Target, a CARD domain-containing protein from Percomorphaceae: MLSFVRTQFISRVSEPVLRKLLDKLLERGVITDDEMDLAGTASRADKARAVIDTVRRKGSEASSALISALCEEDRCLSTELNLTPQRT

Starting binder, an antibody Fv: VH: EVQLVESGGGLVQPGGSLRLSCAASGYTITSYNMNWVRQAPGKGLEWVGMILRYRGTTRYNQKFKDRFTISVDKSKNTLYLQMNSLRAEDTAVYYCARLRNEFMNIGLDYWGQGTLVTVSS VL: DIQMTQSPSSLSASVGDRVTITCRASKTINKFLAWYQQKPGKAPKLLIYSASTLQSGVPSRFSGSGSGTDFTLTISSLQPEDFATYYCQQNFDSPYTFGQGTKVEIK

Co-folded model of the target and the binder:
């Protein structure tokens, strides 16, 4: 699932997109206040690691929420990573 | 026992201002995302806005941008809705409501009984 | 904004009937959907959150289903106290919009 795209997500995702992803994850109850604070002080790459690894630890529904958020905020990247919400 | 009690509604003229209060008991108000929802007479529910437990960040229905302000006073355990530049279409019952604070389980689980705001000359 | 469209706008039913109300989102909202019941002069009451999870204290005759864009609230055997207006609400993106409501009336 997200494990196959981890390296590409971390290297490719932009800082502005990560900030938007964090906001959506917080409001959707996927991440806690503490997780938001910890990620907020990190570099772009560490922020990306925090987002994808935290979501992966929390299961498939949390992973689906991140995929949906990425499709909303960076369609190009989500498409290049084959992370579209549409199923075949 | 969680309770939410709205107050501050009443009759106001167009262009006027009003501050609504929502007194919370049975929990700490800043531990939950708190919402305002309104209902015009004979109409459906309309989300007004929210203040997040996280840093007091606010979100608004753009319809109310710059006219309505949500705030909390932790020492009084009270949520506020400041409404400015009121119009006839703002006539409604205003509810405060608490958002569930659980992993991905989102819904407004406690509501006040509402306070009526009437905007007319 | 995500539009939430309920169907039907109203219905008439008898005690004991199976009632089905639908809610359609204008874009995928995964399972971020709640259902509320409102009786005249009263505040709304949460019935279901996360599309299908029953709120504590809500009778088991209420059930929810759906994911993505199409959602259903079902009352398996309508009781006299179930005559009310029902609203869906998406909790996916701000503004967290409600459907227009479905009024369930006695036949």
């Amino acid at each position: 699932m997200l494990s196959f795209v981890r390296t590409q997500f971390i290297s490719r995702v932009s800082e502005p997109v990560l900030r938007k992803l964090l906001d959506k994850l917080l409001e959707r109850g996927v991440i806690t206040d503490d997780e938001m604070d910890l990620a907020g002080t990190a570099s772009r790459a560490d922020k990306a690691r925090a987002v994808i690894d935290t979501v992966r630890r929390k299961g498939s529904e949390a992973s689906s929420a991140l995929i949906s958020a990425l499709c909303e905020e960076d369609r190009c990247l989500s498409t290049e990573l084959n992370l579209t919400p549409q199923r075949t | 026992e969680v309770q939410l009690v709205e107050s501050g509604g009443g009759l106001v003229q167009p262009g006027g201002s009003l501050r609504l209060s929502c007194a919370a008991s049975g929990y700490t108000i800043t531990s939950y995302n708190m919402n305002w929802v309104r209902q015009a007479p004979g109409k459906g529910l309309e989300w007004v806005g929210m203040i997040l437990r996280y840093r007091g960040t606010t979100r608004y229905n753009q319809k109310f941008k710059d006219r309505f302000t949500i705030s909390v006073d932790k020492s009084k355990n009270t949520l506020y809705l400041q409404m400015n530049s009121l119009r006839a279409e703002d006539t409604a019952v205003y509810y405060c409501a608490r958002l569930r604070n659980e992993f991905m389980n989102i819904g407004l689980d406690y509501w006040g009984q509402g306070t009526l705001v009437t905007v007319s000359s | 904004d995500i539009q939430m469209t309920q169907s039907p706008s109203s219905l008439s039913a008898s005690v004991g009937d199976r009632v089905t109300i639908t809610c359609r989102a204008s874009k995928t909202i995964n399972k971020f959907l709640a259902w509320y019941q409102q009786k005249p002069g009263k505040a709304p009451k949460l019935l279901i959150y996360s599309a299908s999870t029953l709120q504590s204290g809500v009778p088991s005759r209420f059930s929810g289903s759906g994911s993505g864009t199409d959602f259903t609230l079902t009352i398996s055997s309508l009781q006299p106290e179930d005559f009310a207006t029902y609203y869906c609400q998406q909790n996916f993106d701000s503004p967290y919009t409600f459907g227009q409501g479905t009024k369930v009336e006695i036949k």

The site is mostly helical and rich in charged residues, including E27, R28, D33, D37 and E72, with G29 and V30 in a loop. Target residues carry no prefix, H: and L: mark the antibody's heavy and light chains, and numbering is sequential along each chain. All structures and binding effects here are predicted; none are measured.

Each variant is built on the incumbent, the best design so far, and compared with it.

## Variant 1

H:R59→S replaces a CDR-H2 arginine that lies against E27 and forms a salt bridge with it. Against the incumbent, predicted binding is far weaker. No reliable pose emerges, probably because serine has neither the reach nor the charge to pair with E27.

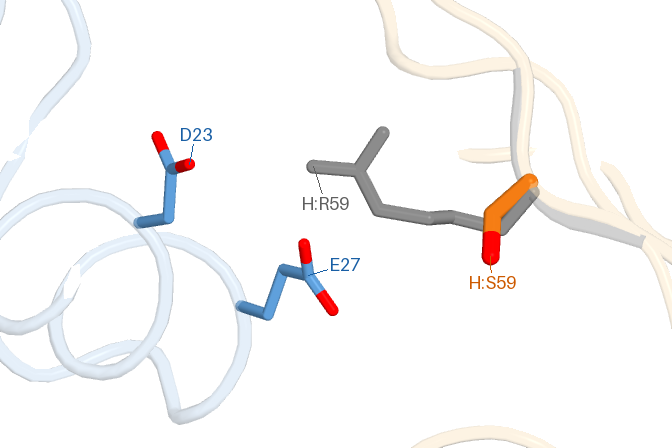
H:R59→S overlaid on the earlier pose near D23 and E27, with the old side chain gray, the new one orange and target residues blue. In every panel, a dashed line is a polar contact in that particular model; some don't hold up in repeat predictions, and the text doesn't count them.

## Variant 2

In L:F32→Y + L:N91→L + L:F92→Y + L:Y96→W, both original phenylalanines rest on R28, and L:F92 also meets S68 and E72. L:Y96 hydrogen-bonds to E27, while L:N91 has no steady partner. Calculations indicate that the set strongly disfavors complex formation.

L:Y32 gains a hydrogen bond to R28, but L:W96 merely packs on E27. The pose shifts, and H:Y54 loses its packing on L26 and D33. Bulk at L:96 or a buried change at L:91 may be responsible, though neither is tested alone.

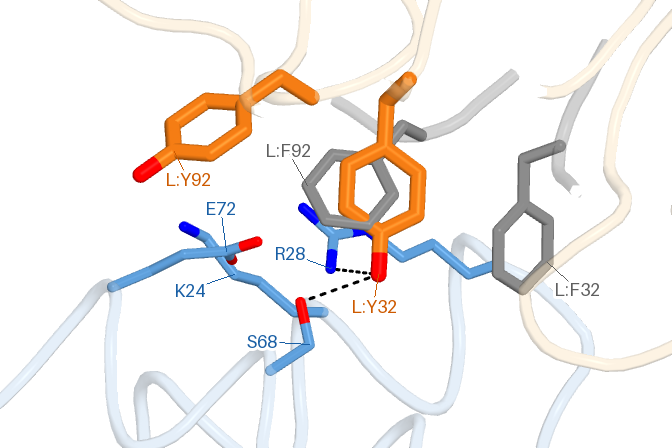
L:F92→Y and L:F32→Y with K24, R28, S68 and E72.

## Variant 3

H:Y54→K + L:N30→H + L:D93→R alters both chains. H:Y54 packs against L26, D33, M36 and D37 and hydrogen-bonds to D37. L:N30 hydrogen-bonds to S68, and L:D93 pairs with K24 and R28. With these mutations, predicted binding drops sharply. The complex has no dependable pose; placing arginine beside K24 and R28 is one plausible cause.

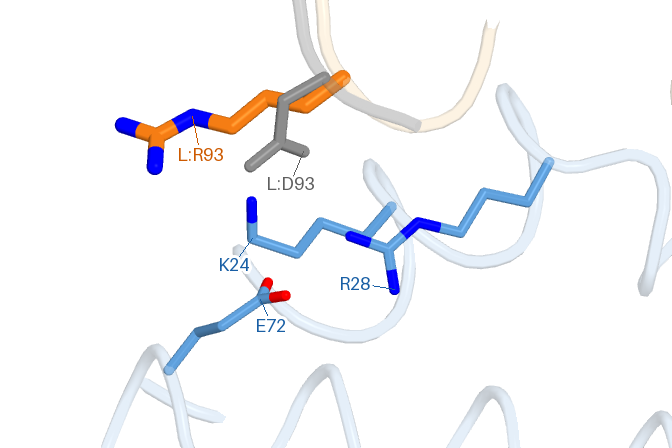
L:D93→R overlaid on the earlier pose near K24, R28 and E72.

## Variant 4

H:Y54→V changes only the tyrosine spanning L26, D33, M36 and D37. Modelled binding is far worse than the incumbent's, and the pose is uncertain. Short, nonpolar valine presumably can neither span this patch nor bond to D37.

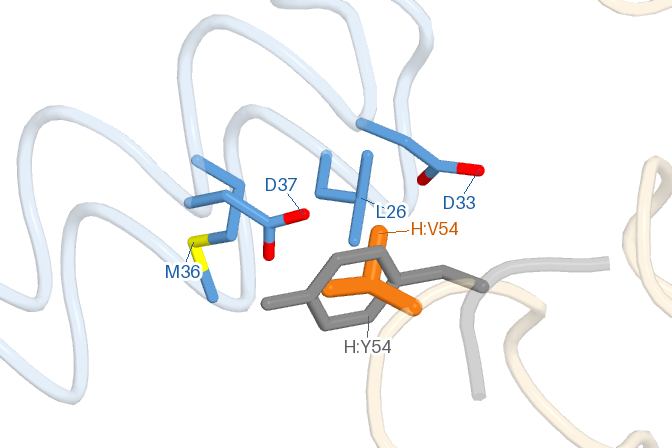
H:Y54→V with L26, D33, M36 and D37.

## Variant 5

H:I106→L moves the branch point of a CDR-H3 side chain lying against R28. The predicted hold on the target is tighter, and this variant becomes the incumbent. Leucine makes the same contact, so the contacts do not explain the gain.

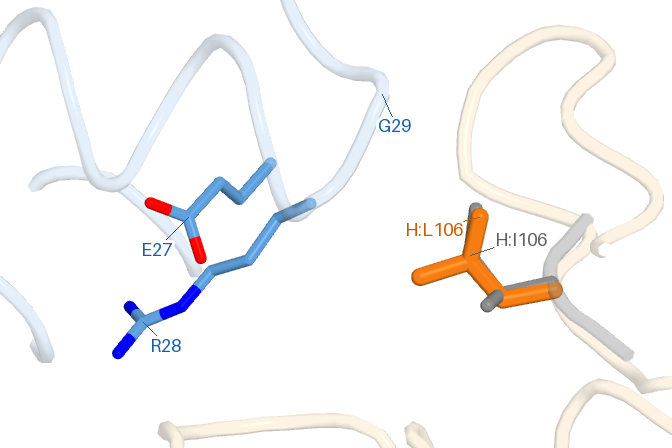
H:I106→L with E27, R28 and G29.

## Variant 6

H:R53→K exchanges the basic residue paired with D33. Swap it in and the binder is expected to bind much like the incumbent, which stays. Lysine keeps the salt bridge, suggesting that either positive group serves.

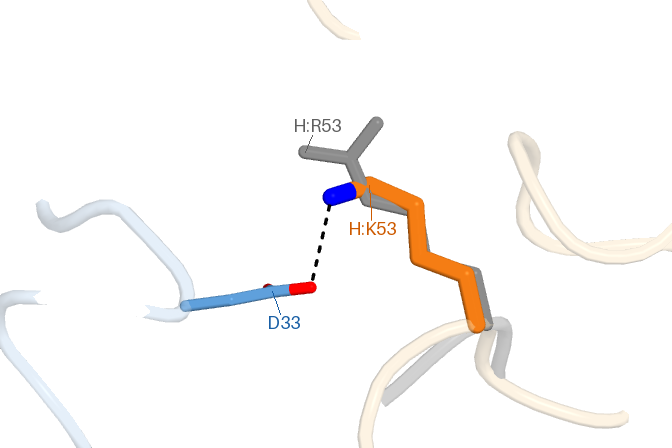
H:R53→K with D33.

## Variant 7

The mutations are H:R53→K + H:N101→I + L:F32→Y + L:F92→Y. H:R53 pairs with D33, and H:N101 has no steady contact. L:F32 packs on R28 and A65; L:F92 packs on R28 and S68, its backbone bonded to R28. Predicted binding is stronger than the incumbent's, and all four are carried forward.

H:K53 retains its bridge, and H:I101 grazes E27 and G29. L:Y32 hydrogen-bonds to the R28 backbone, while L:Y92 adds hydrogen bonds to R28 and E72. Tyrosine plausibly suits this charged surface by adding a hydroxyl while keeping the ring, though the credit cannot be divided here. Both tyrosines appear in variant 2, whose loss therefore more likely involves L:91 or L:96.

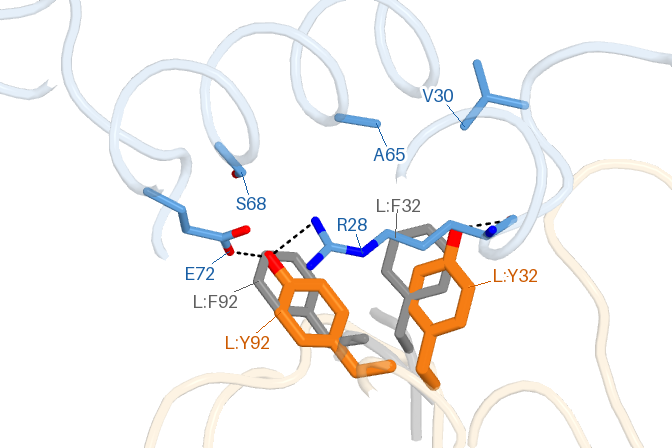
L:F92→Y and L:F32→Y with R28, V30, A65, S68 and E72.

## Variant 8

H:Y54→E + H:R55→K + L:Y92→N replaces both H-chain partners of D37 and the tyrosine linking R28 with E72. By calculation, the combination heavily disfavors the complex, leaving no trustworthy pose. Glutamate may be repelled by D33 and D37, and losing both rings probably costs packing.

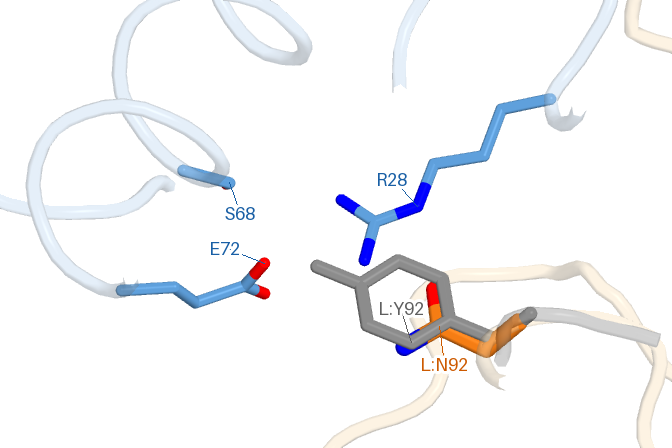
L:Y92→N overlaid on the earlier pose near R28, S68 and E72.

## Variant 9

In H:R59→I + L:Y32→K + L:Y96→R, the outgoing H:R59 pairs with D23 and E27, L:Y32 lies on R28 and bonds to its backbone, and L:Y96 brushes E27. Make these changes and modelled binding falls steeply.

L:K32 preserves the tyrosine's contacts but brings a positive charge to R28, and L:R96 gains no salt bridge. H:I59 only packs on E27. Losing that charge pair is a likely contributor, consistent with variant 1.

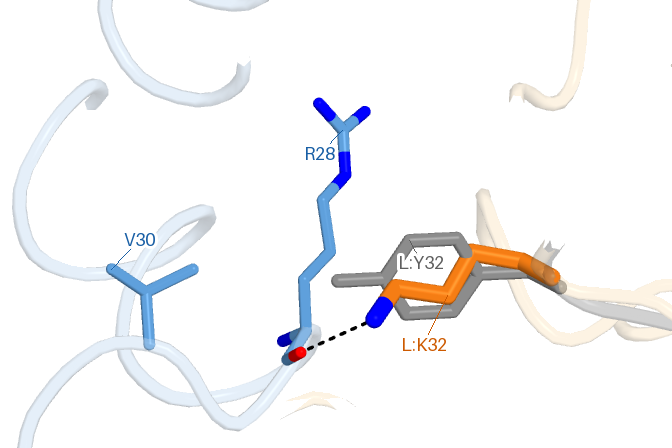
L:Y32→K with R28 and V30.

## Variant 10

H:K53→R + H:G56→L + H:F103→G + L:S94→T includes the partner of D33 and a ring packed on V30, K58 and A62. H:G56 has no steady contact, and L:S94 skims E27. Predicted binding is on par with that of the incumbent, which is retained.

H:R53 keeps the bridge, but H:G103 only grazes R28 and G29, and H:M104 loses its backbone bond to G29. Either these contacts matter little or the other mutations compensate.

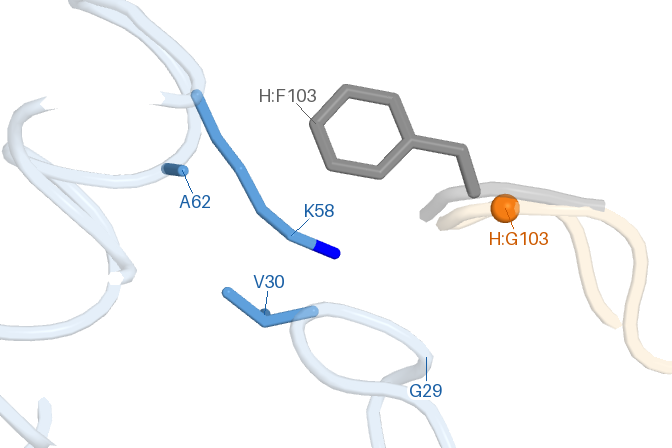
H:F103→G with G29, V30, K58 and A62.

## Variant 11

H:K53→N + H:F103→Y + L:N30→Y + L:Y92→I alters the bridge to D33, the ring on V30, K58 and A62, a slight contact with T88, and the link between R28 and E72. The computed hold is much looser, with no convincing pose. Removing both the charge at H:53 and the ring at L:92 could account for this.

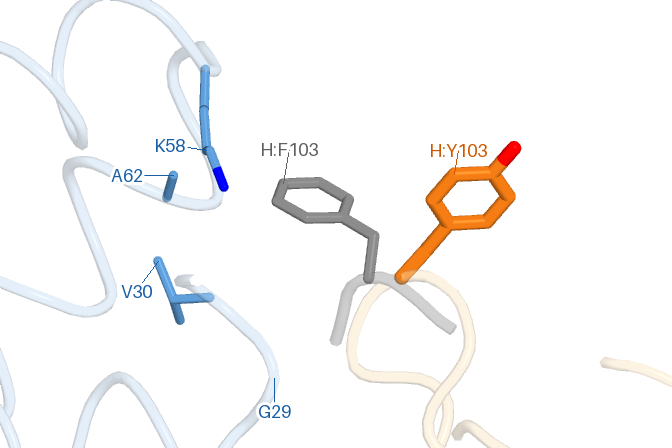
H:F103→Y overlaid on the earlier pose near G29, V30, K58 and A62.

## Variant 12

H:Y54→R replaces the ring covering L26, D33, M36 and D37. The result is predicted to bind about as well as the incumbent and is not adopted.

Arginine packs on D33 and forms salt bridges with D34 and D37, while H:R55 picks up D33 and M36. Charge pairing seems to offset the lost packing. Unlike valine, both tyrosine and arginine are long, flat-ended hydrogen-bond donors. Lysine's effect in variant 3 remains entangled with other mutations.

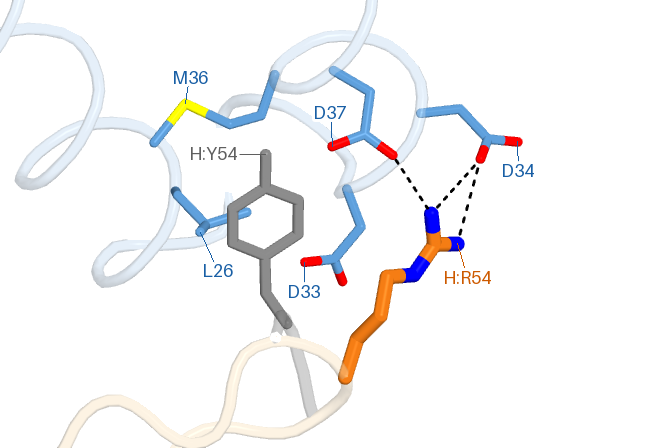
H:Y54→R with L26, D33, D34, M36 and D37.

## Variant 13

In H:G56→L + H:R100→K + L:S94→T, only L:S94 touches the target, lightly at E27. Against the incumbent, predicted binding is stronger, so this variant takes over. None of the new residues makes a steady contact. An effect on loop shape is possible, but the contacts offer no explanation.

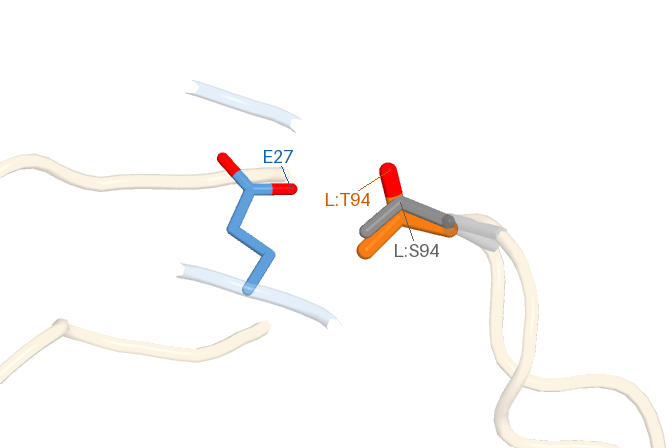
L:S94→T with E27.

## Variant 14

L:N30→Y + L:Y32→E + L:Y92→E replaces an asparagine grazing S68, Q86 and T88 and both tyrosines bonded to R28. Calculations show complex formation to be strongly disfavored, and no pose is reliable. Glutamates might complement R28, but they probably sacrifice ring packing, and L:E92 would lie near the like-charged E72.

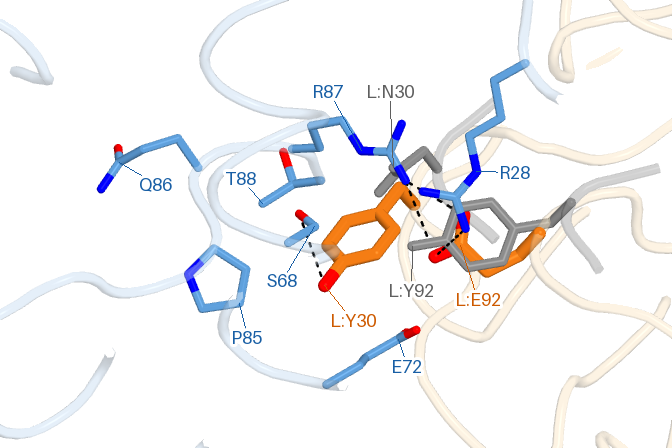
L:Y92→E and L:N30→Y with R28, S68, E72 and P85 through T88.

## Variant 15

H:F103→Y + L:T28→V + L:Y92→D changes the ring on V30 and K58, a threonine without steady contacts, and the tyrosine joining R28 and E72. Predicted binding goes down.

H:Y103 adds a hydrogen bond to the K58 backbone, and L:V28 packs on P85 and R87. L:D92 pairs with R28, but L:D93 loses that partner and turns to K24. Lost ring packing and repulsion between L:D92 and E72 probably outweigh the additions.

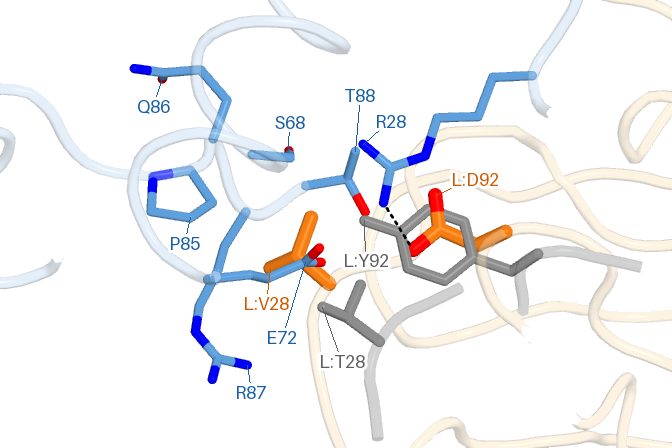
L:Y92→D and L:T28→V with R28, S68, E72 and P85 through T88.

## Variant 16

H:K53→R + H:I101→N + L:Y32→F + L:Y92→F undoes variant 7, altering the partner of D33, a light contact with E27 and G29, and the tyrosines on R28. Modelled binding is worse than the incumbent's. The D33 bridge and ring packing on R28 survive, but the hydroxyl bonds and the contacts of H:101 disappear. Either loss could contribute.

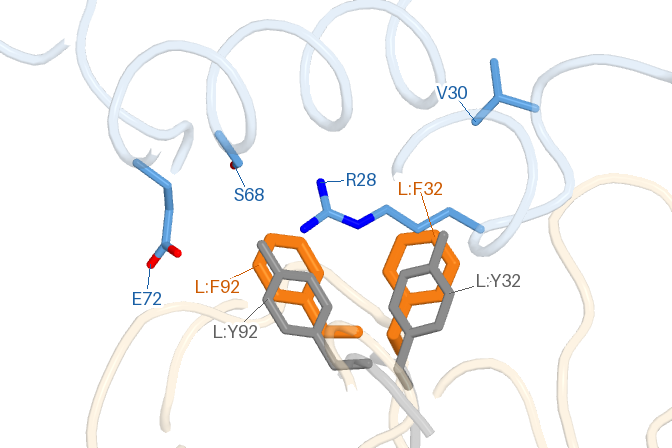
L:Y92→F and L:Y32→F with R28, V30, S68 and E72.

## Variant 17

H:I101→N alone replaces the isoleucine brushing E27 and G29. The predicted hold is looser, and the incumbent stands. Asparagine grazes the same residues and L26, so isoleucine's advantage may lie in shaping CDR-H3. It could explain part or all of the changes in variants 7 and 16, leaving the hydroxyls' contribution unproven.

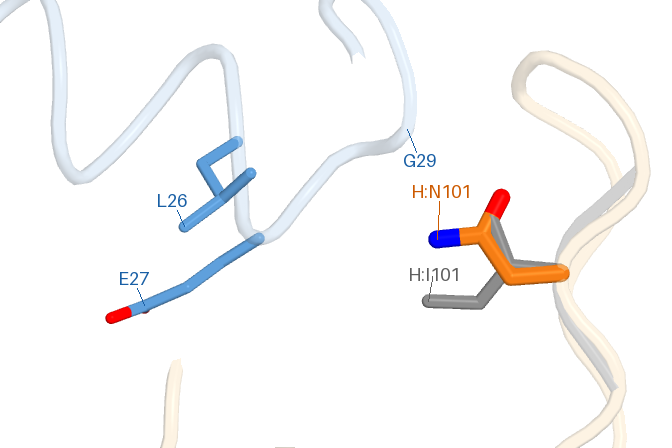
H:I101→N with L26, E27 and G29.

## What the target wants

The best design is variant 13: VH: EVQLVESGGGLVQPGGSLRLSCAASGYTITSYNMNWVRQAPGKGLEWVGMILKYRLTTRYNQKFKDRFTISVDKSKNTLYLQMNSLRAEDTAVYYCARLKIEFMNLGLDYWGQGTLVTVSS VL: DIQMTQSPSSLSASVGDRVTITCRASKTINKYLAWYQQKPGKAPKLLIYSASTLQSGVPSRFSGSGSGTDFTLTISSLQPEDFATYYCQQNYDTPYTFGQGTKVEIK

It carries H:R53→K + H:G56→L + H:R100→K + H:N101→I + H:I106→L + L:F32→Y + L:F92→Y + L:S94→T. Its modelled interface is confident, and its predicted binding is far better than the starting binder's.

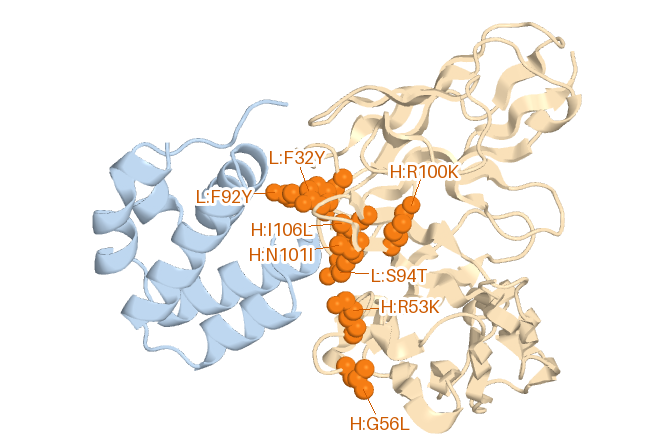
The final complex, with the target pale blue, the binder pale orange and side chains that differ from the start as orange spheres.

The predictions favor a basic CDR-H2 facing the acidic surface: arginine at H:59 for E27, lysine or arginine at H:53 for D33, and tyrosine or arginine at H:54 for the patch around D37, which H:R55 also engages. Around R28 they favor aromatic rings at L:32 and L:92, with tyrosine in the best design, alongside the salt bridge from L:D93.

In CDR-H3, isoleucine at H:101 and leucine at H:106 each rank above the original residue despite little direct contact in the final complex. H:F103 and H:M104 cover V30, although the ring appears replaceable in at least one combination.

The predictions argue against serine at H:59 and valine at H:54. Combined mutations also suggest avoiding acid at H:54, positive charge at L:32 or L:93, and nonaromatic residues at L:92, especially acids beside E72.